Shaping an antibody Fv against a Fusobacterium YopX domain protein

The surface that this antibody covered on its target, a YopX protein domain-containing protein from Fusobacterium, consisted largely of loops flanked by helices. It offered many acidic side chains, exposed backbone groups, and a patch of histidine and phenylalanine rings. Nothing here was measured: the structures were predicted, and every binding outcome was inferred from them.

Target sequence: MSFEVITVGIFKGSSYVITHIDDGRYNWYCGYVEVPKNHIYFEQHYDDINDIECHGGLTYSGYRFRDGAYYIGFDTNHFDSEPCNNVVFVENECLNIIDQLIKLNN

Starting design: VH: EVQLVQSGAEVKKPGESLKISCKGSGYRFEVSFLAWVRQMPGKGLEWMGMIDSYTSGTRYSPSFQGQVTISADKSITTAYLQWSSLKASDTAMYYCARFKGSSRYVLGYWGQGTLVTVSS VL: DIVMTQTPLSSPVTLGQPASISCRSSQSLLNSDGDNMLSWLQQRPGQPPRLLIYKASRRFSGVPDRFSGSGAGTDFTLKISRVEAEDVGVYYCMQSKEFPFTFGGGTKVEIK

In silico complex, binder last:
């Protein structure tokens, strides 16, 4: 299994990262969105994050990519994912997650 | 709040077609997965299948593959369960259920049920 | 298909006393992320099912803390620490580790 960082971006002050995963038979994308230190979901496990909605549900929470940065994430590794298994879809979902995080922080 | 509101009870005869609905609100229906669950009178629960509202892709339990059609119209936030030709053995309560938005494959929200009665 | 076996079939309980329900799966429900994909549902008389516990031990929002789940792999338990009148109904375990998702046969909890 291998992965590659495809996109690193910033939207409304929040960073996001998109990776591509290839396990030799299947390939998919993961989207990661940084949770700011002052956010109510900072350091929360994704199972406890009930107010963030994305395609297929959140599948990741943790520190990643740089020291002290906390991310939540999702992936396209689910049933019948071909139409959403692309960078454009995953990036739009990352931006939508950022919008949801911002809305909750106020 | 998340709500799943199902269409009303149905009384049908064998051989008739039927399409029942499940309207979602209070969440991002267009990116959600939704399941249908059958409960025959006096019996337990059976997972029938599911749909991804975004891709329209479906996954059926082998017991229901070819027996029903699951579909969705995300423009009106509604999922459907459809029979082309009902049988008396289709008499049951049918629930739609939505997966928890923060956890994959956890049925967190349920509709009120649609009773389908098929008799001669 | 993963077979889910519940015991007991019926659990008559005195109000205020504990209840314990067992669920066994024919295969491990532990997925590659380290989660046991086992849910507990409650169905009160005449009502739709509702989620109580997911991933074996996580309590869903709004579920009273008298409900708790435990277990891993193939053996799981739902406990009600002090049964109330509103807890009457049928309890189902459900696995969502692999398709098709499957349910246990149910356990009826009733007040004696």
């Amino acid at each position: 299994m291998s992965f590659e960082v495809i996109t690193v971006g910033i939207f409304k002050g929040s960073s996001y990262v998109i990776t591509h995963i290839d396990d030799g038979r299947y390939n998919w994308y993961c989207g990661y969105v940084e949770v700011p230190k002052n956010h109510i979901y900072f350091e929360q496990h994704y199972d406890d994050i009930n107010d963030i909605e994305c395609h297929g549900g959140l599948t990741y929470s943790g520190y990643r990519f740089r020291d002290g940065a906390y991310y939540i994430g999702f992936d396209t590794n689910h049933f019948d994912s071909e139409p959403c298994n692309n960078v454009v879809f995953v990036e739009n979902e990352c931006l939508n997650i950022i919008d949801q995080l911002i809305k909750l922080n106020n | 709040e998340v709500q799943l509101v199902q269409s009303g009870a149905e009384v049908k005869k064998p051989g008739e077609s039927l399409k029942i609905s499940c309207k979602g609100s209070g969440y991002r229906f267009e990116v959600s997965f939704l399941a249908w669950v059958r409960q025959m009178p006096g019996k337990g629960l059976e997972w029938m299948g599911m749909i991804d509202s975004y891709t329209s892709g479906t996954r059926y339990s082998p017991s229901f593959q070819g027996q029903v059609t699951i579909s969705a119209d995300k423009s009106i936030t509604t999922a459907y369960l459809q029979w082309s030709s009902l049988k008396a053995s289709d008499t049951a309560m049918y629930y739609c259920a939505r997966f928890k938005g923060s956890s994959r494959y956890v049925l967190g929200y349920w509709g009120q049920g649609t009773l389908v009665t098929v008799s001669s | 298909d993963i077979v889910m076996t519940q015991t007991p079939l019926s659990s008559p309980v005195t109000l205020g006393q504990p209840a314990s329900i067992s669920c066994r799966s024919s295969q491990s429900l532990l997925n590659s992320d380290g989660d046991n994909m086992l849910s507990w549902l409650q169905q009160r008389p005449g009502q739709p099912p509702r989620l109580l516990i997911y991933k074996a031990s996580r309590r869903f929002s709004g579920v009273p803390d008298r409900f708790s789940g435990s277990g891993a792999g193939t053996d799981f338990t739902l406990k009600i620490s002090r049964v109330e009148a509103e807890d009457v109904g049928v309890y189902y375990c459900m696995q969502s580790k692999e398709f098709p998702f499957t349910f246990g046969g149910g356990t009826k909890v009733e007040i004696k």

Residues were numbered sequentially along each chain, not by an antibody scheme, and those labelled heavy or light belonged to the binder. At the start, heavy CDR1 and CDR2 covered target His55 and Phe79, heavy CDR3 reached from target Asp47 to Asp75, and light Tyr54, Lys55 and Arg58 gathered around target Asp47.

The short version for heavy p.Ser103Gly was that better binding was predicted. In CDR3, the serine had formed a hydrogen bond with target Asp47. Glycine instead bonded backbone to backbone with target Leu58, while heavy Lys100 traded a hydrogen bond to target Asn50 for a salt bridge to Asp47. Removing the side chain probably let the main chains approach each other. This variant became the running best.

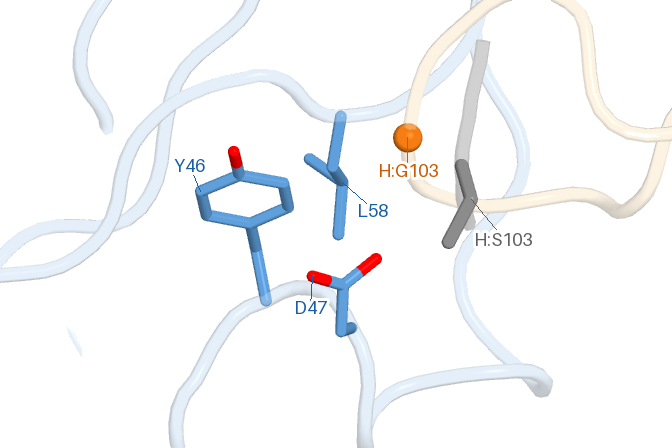
Heavy p.Ser103Gly is shown with target Tyr46, Asp47 and Leu58, with old side chains in gray, new ones in orange and target residues in blue. Each close-up shows one of several predicted models, with close polar atoms joined by dashes; the discussion ignores those that don't recur across predictions.

Heavy p.Tyr54Asn was evaluated for its effect on binding, and the computed call was unfavorable. The CDR2 tyrosine had rested against target His55, Cys84 and Phe89, whereas asparagine only grazed Cys84. Heavy Asp52 also lost its hold on target His55. A small polar amide apparently could not replace the broad ring, so tyrosine stayed.

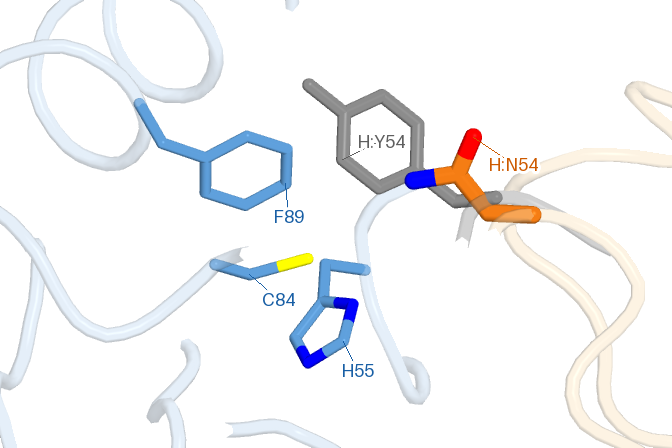
Heavy p.Tyr54Asn is shown with target His55, Cys84 and Phe89.

The heavy p.Ser56Ala variant was predicted to bind about as well as the running best. Neither residue at this CDR2 position made a lasting contact with the target, so the hydroxyl seemed to contribute little. The mutation was not kept.

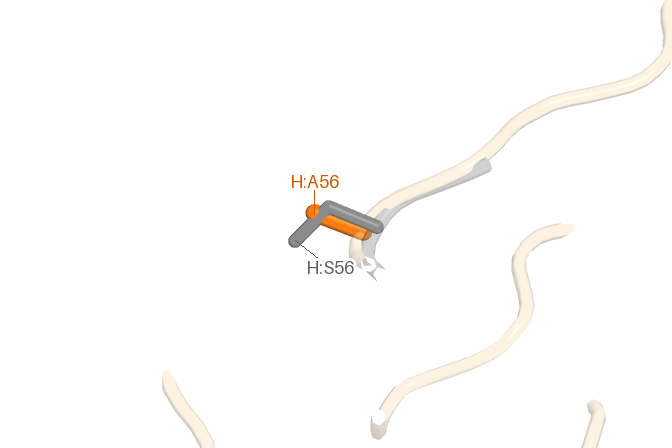
Heavy p.Ser56Ala is shown with no target residue near enough to draw.

Heavy p.Ser102Gly against the running best gave the predicted advantage to the variant. The CDR3 serine had formed hydrogen bonds to the backbone of target Tyr46, Asp47 and Ile49. Glycine used its own backbone to bond with the main chain of target Ile49 and with Asn50, and neighboring heavy Gly101 gained a backbone bond to target Leu58. A closer fit of the loop may have outweighed some lost packing on target His78 and Phe79. The mutation was carried forward.

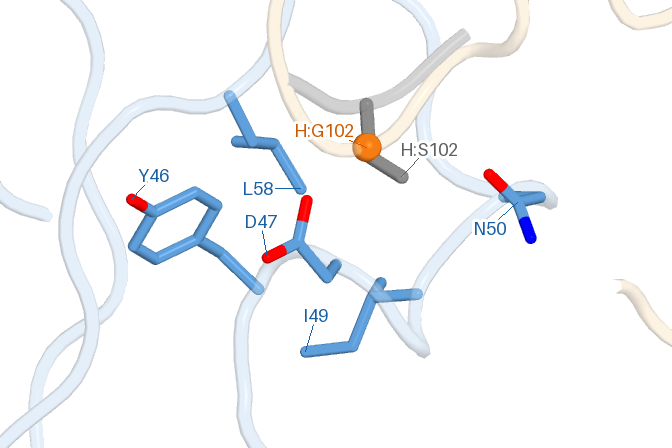
Heavy p.Ser102Gly is shown with target Tyr46, Asp47, Ile49, Asn50 and Leu58.

Our calculations indicated that heavy p.Gly101Ser favored complex formation. Serine preserved the backbone bond to target Leu58, added hydrogen bonds to the main chain of target Asn50 and Ile52, and lay against Glu53. This CDR3 position evidently had room for a side chain, which may have added contact or steadied a very flexible loop. Serine joined the running best.

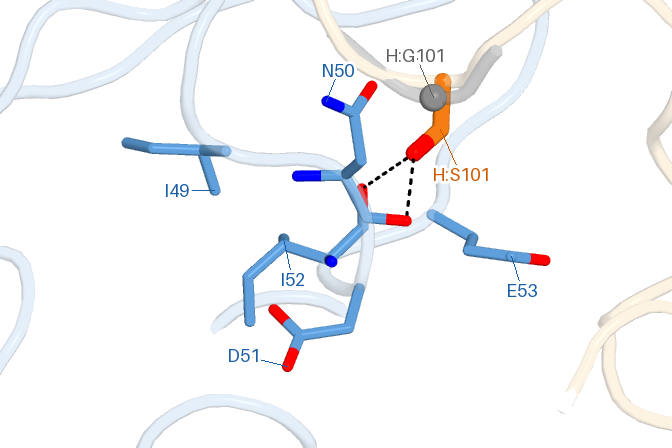
Heavy p.Gly101Ser is shown with target Ile49, Asn50, Asp51, Ile52 and Glu53.

Predicted affinity after heavy p.Arg104Tyr was sharply reduced. The CDR3 arginine had made a salt bridge with target Asp75, bonded to the backbone of Gly56, Asp75 and Asn77, and leaned on His78. Tyrosine merely rested on target Thr59. The site appeared to need a positive group able to donate several hydrogen bonds, and arginine was retained.

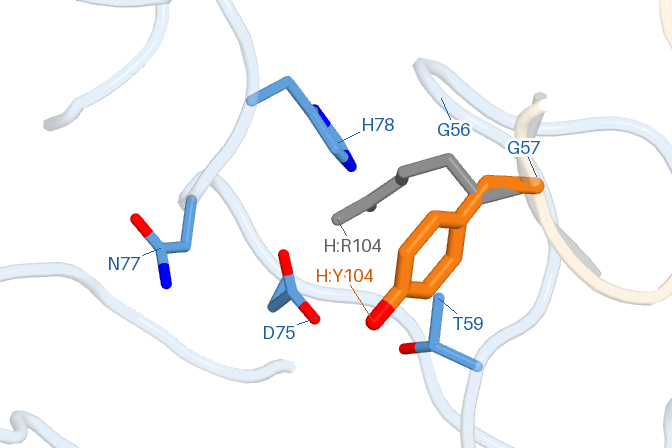
Heavy p.Arg104Tyr is shown with target Gly56, Gly57, Thr59, Asp75, Asn77 and His78.

In short, heavy p.Arg98Gly was expected to bind worse. At the base of CDR3, arginine had paired with target Glu53, while glycine made no stable contact. Heavy Tyr54 also lost its packing on target His55. The missing salt bridge was the simplest explanation, and the variant was set aside.

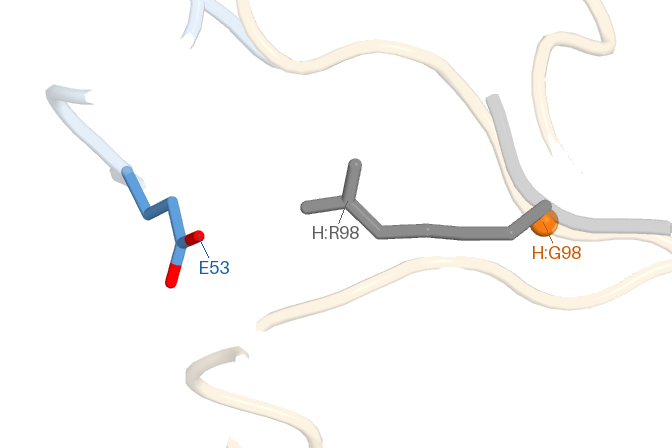
Heavy p.Arg98Gly is shown with target Glu53.

When heavy p.Ser101Tyr was evaluated for binding, the computed call was neutral. Tyrosine lay against target Asn50 and Glu53 but lacked the bonds that serine had made to the backbone of target Asn50, Ile52 and Leu58. Ring packing may have compensated, which suggested that those particular bonds were dispensable. Serine remained in the running best.

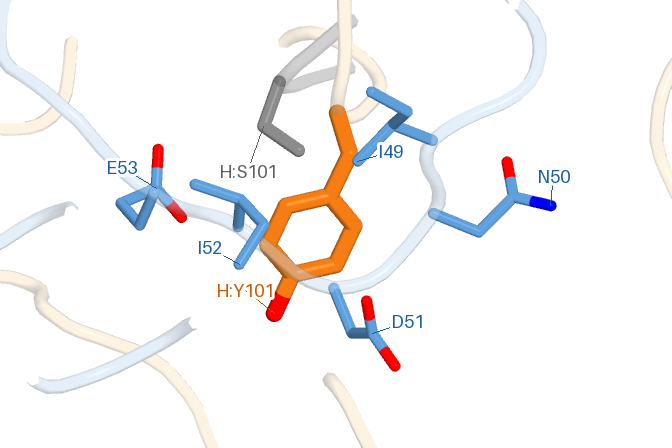
Heavy p.Ser101Tyr is shown with target Ile49, Asn50, Asp51, Ile52 and Glu53.

The heavy p.Gly103Ser variant was predicted to bind far less avidly than the running best. Restoring serine recovered its hydrogen bond to target Asp47, but cost both the backbone bond to target Leu58 and the salt bridge from heavy Lys100 to Asp47. This looked like a poor exchange, and glycine stayed.

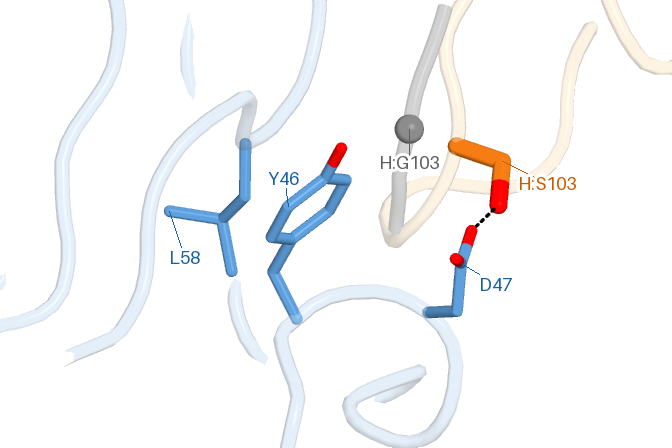
Heavy p.Gly103Ser is shown with target Tyr46, Asp47 and Leu58.

Light p.Leu30Val against the running best was a tie in predicted binding. Neither leucine nor the smaller valine at this CDR1 position engaged the target steadily, consistent with the lack of effect. Leucine was kept.

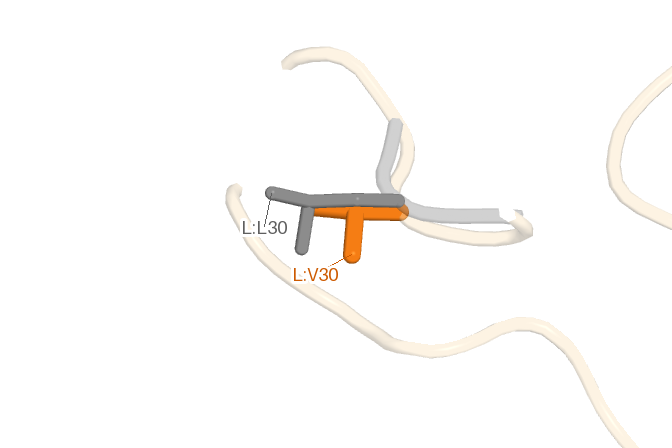
Light p.Leu30Val is shown with no target residue near enough to draw.

Our calculations indicated that heavy p.Gly103Thr strongly disfavored complex formation. Like serine, threonine bonded to target Asp47, while the backbone bond to target Leu58 and the heavy Lys100 salt bridge disappeared. Its branched side chain probably kept the loop from settling as it had with glycine, and it was not adopted.

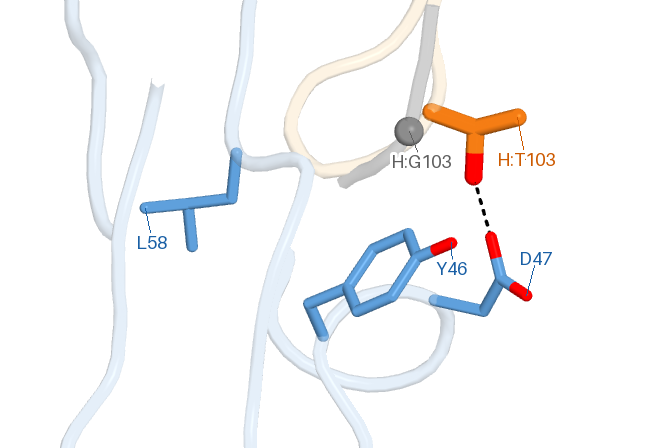
Heavy p.Gly103Thr is shown with target Tyr46, Asp47 and Leu58.

Modelled affinity after heavy p.Phe33His was greatly reduced. The CDR1 phenylalanine had touched target His55, Gly56, His78 and Phe79. Histidine kept only Phe79, and heavy Asp52 lost its contacts with target His55 and Phe79. Although also aromatic, histidine was probably too polar or too small for this patch, so phenylalanine remained.

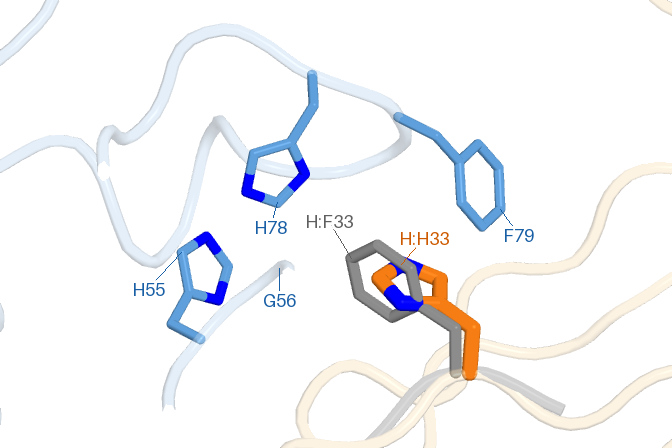
Heavy p.Phe33His is shown with target His55, Gly56, His78 and Phe79.

The short version for heavy p.Lys100Asn was a prediction of much worse binding. The CDR3 lysine had held target Asp47 through a salt bridge and a bond to its backbone, while lying along target Asn50. Asparagine only brushed Asn50, presumably lacking both the reach and the charge for Asp47. Lysine was retained.

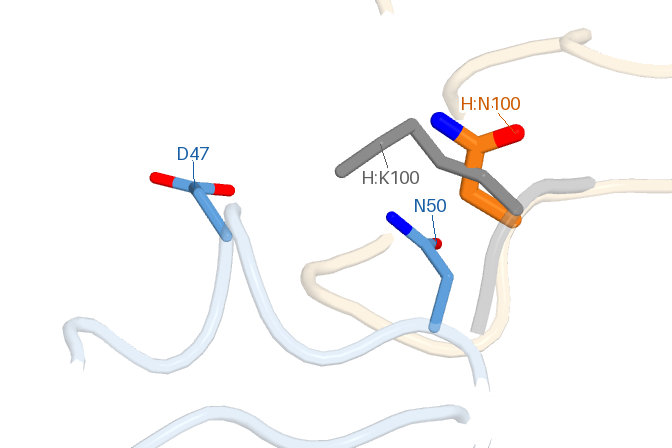
Heavy p.Lys100Asn is shown with target Asp47 and Asn50.

Heavy p.Arg98Lys was evaluated for its effect on binding, and the computed call was favorable. Lysine preserved the salt bridge to target Glu53. Elsewhere, heavy Val31 gained packing on target Cys54, and heavy Asp52 and Thr55 on target Asp80, while heavy Phe33 lost touch with target His78. These scattered shifts did not clearly explain the gain. The variant became the running best.

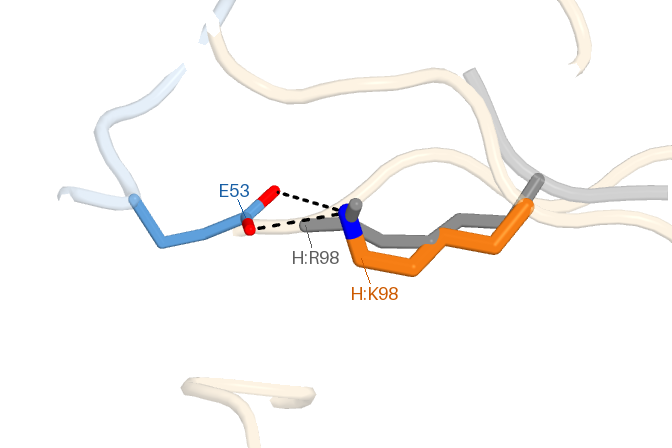
Heavy p.Arg98Lys is shown with target Glu53.

On this background, the heavy p.Gly103Ser variant was expected to bind far less avidly than the running best. This time serine only skimmed target Gly56 and Gly57, and heavy Gly102 formed backbone bonds with both. The backbone bond to target Leu58 was again lost, a feature shared by every replacement of this glycine and thus a likely cause. The mutation was discarded.

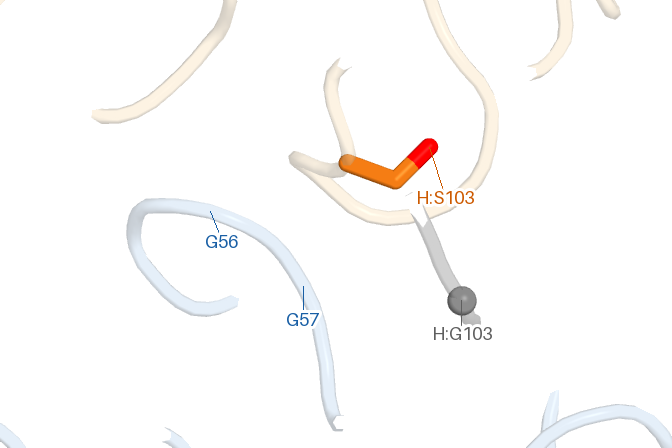
Heavy p.Gly103Ser is shown with target Gly56 and Gly57, with the old binder laid onto the new pose.

The best design overall carried heavy p.Arg98Lys/p.Gly101Ser/p.Ser102Gly/p.Ser103Gly. It was predicted to bind far better than the starting design, and its interface was modelled with confidence.

Final design: VH: EVQLVQSGAEVKKPGESLKISCKGSGYRFEVSFLAWVRQMPGKGLEWMGMIDSYTSGTRYSPSFQGQVTISADKSITTAYLQWSSLKASDTAMYYCAKFKSGGRYVLGYWGQGTLVTVSS VL: DIVMTQTPLSSPVTLGQPASISCRSSQSLLNSDGDNMLSWLQQRPGQPPRLLIYKASRRFSGVPDRFSGSGAGTDFTLKISRVEAEDVGVYYCMQSKEFPFTFGGGTKVEIK

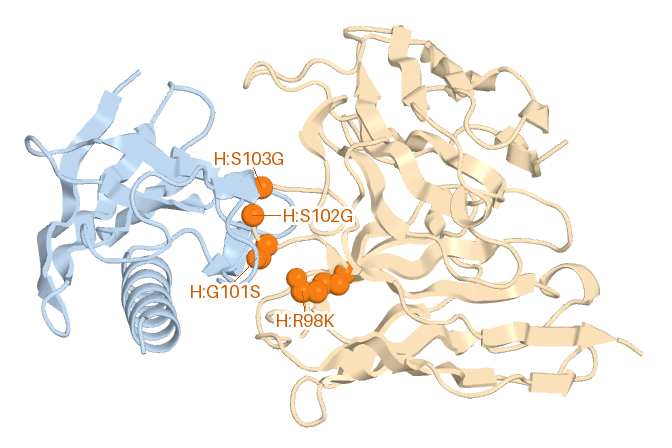
The whole final complex is shown with the target in pale blue, the binder in pale orange and the side chains that differ from the start as orange spheres.

Taken together, the predictions favored a heavy CDR3 that met the target backbone to backbone, with glycine at heavy 102 and 103 facing target Ile49 and Leu58. Heavy 101 benefited from a side chain beside target Glu53, with serine and tyrosine serving about equally. Around this segment they favored long, positive side chains: heavy Lys100 for target Asp47, heavy Arg104 for target Asp75, and lysine ahead of arginine at heavy 98 for target Glu53. Large aromatic rings at heavy 33 and 54 suited the patch around target His55, Phe79 and Phe89.

The changes to avoid, by these predictions, were serine or threonine at heavy 103, loss of any of those positive charges, and smaller, more polar replacements for the two rings. Conservative mutations at heavy 56 and light 30, which lacked steady contacts, offered nothing. Heavy Arg28 near target Glu93 and the light residues around target Asp47 also formed part of the modelled interface, but their preferences went untested.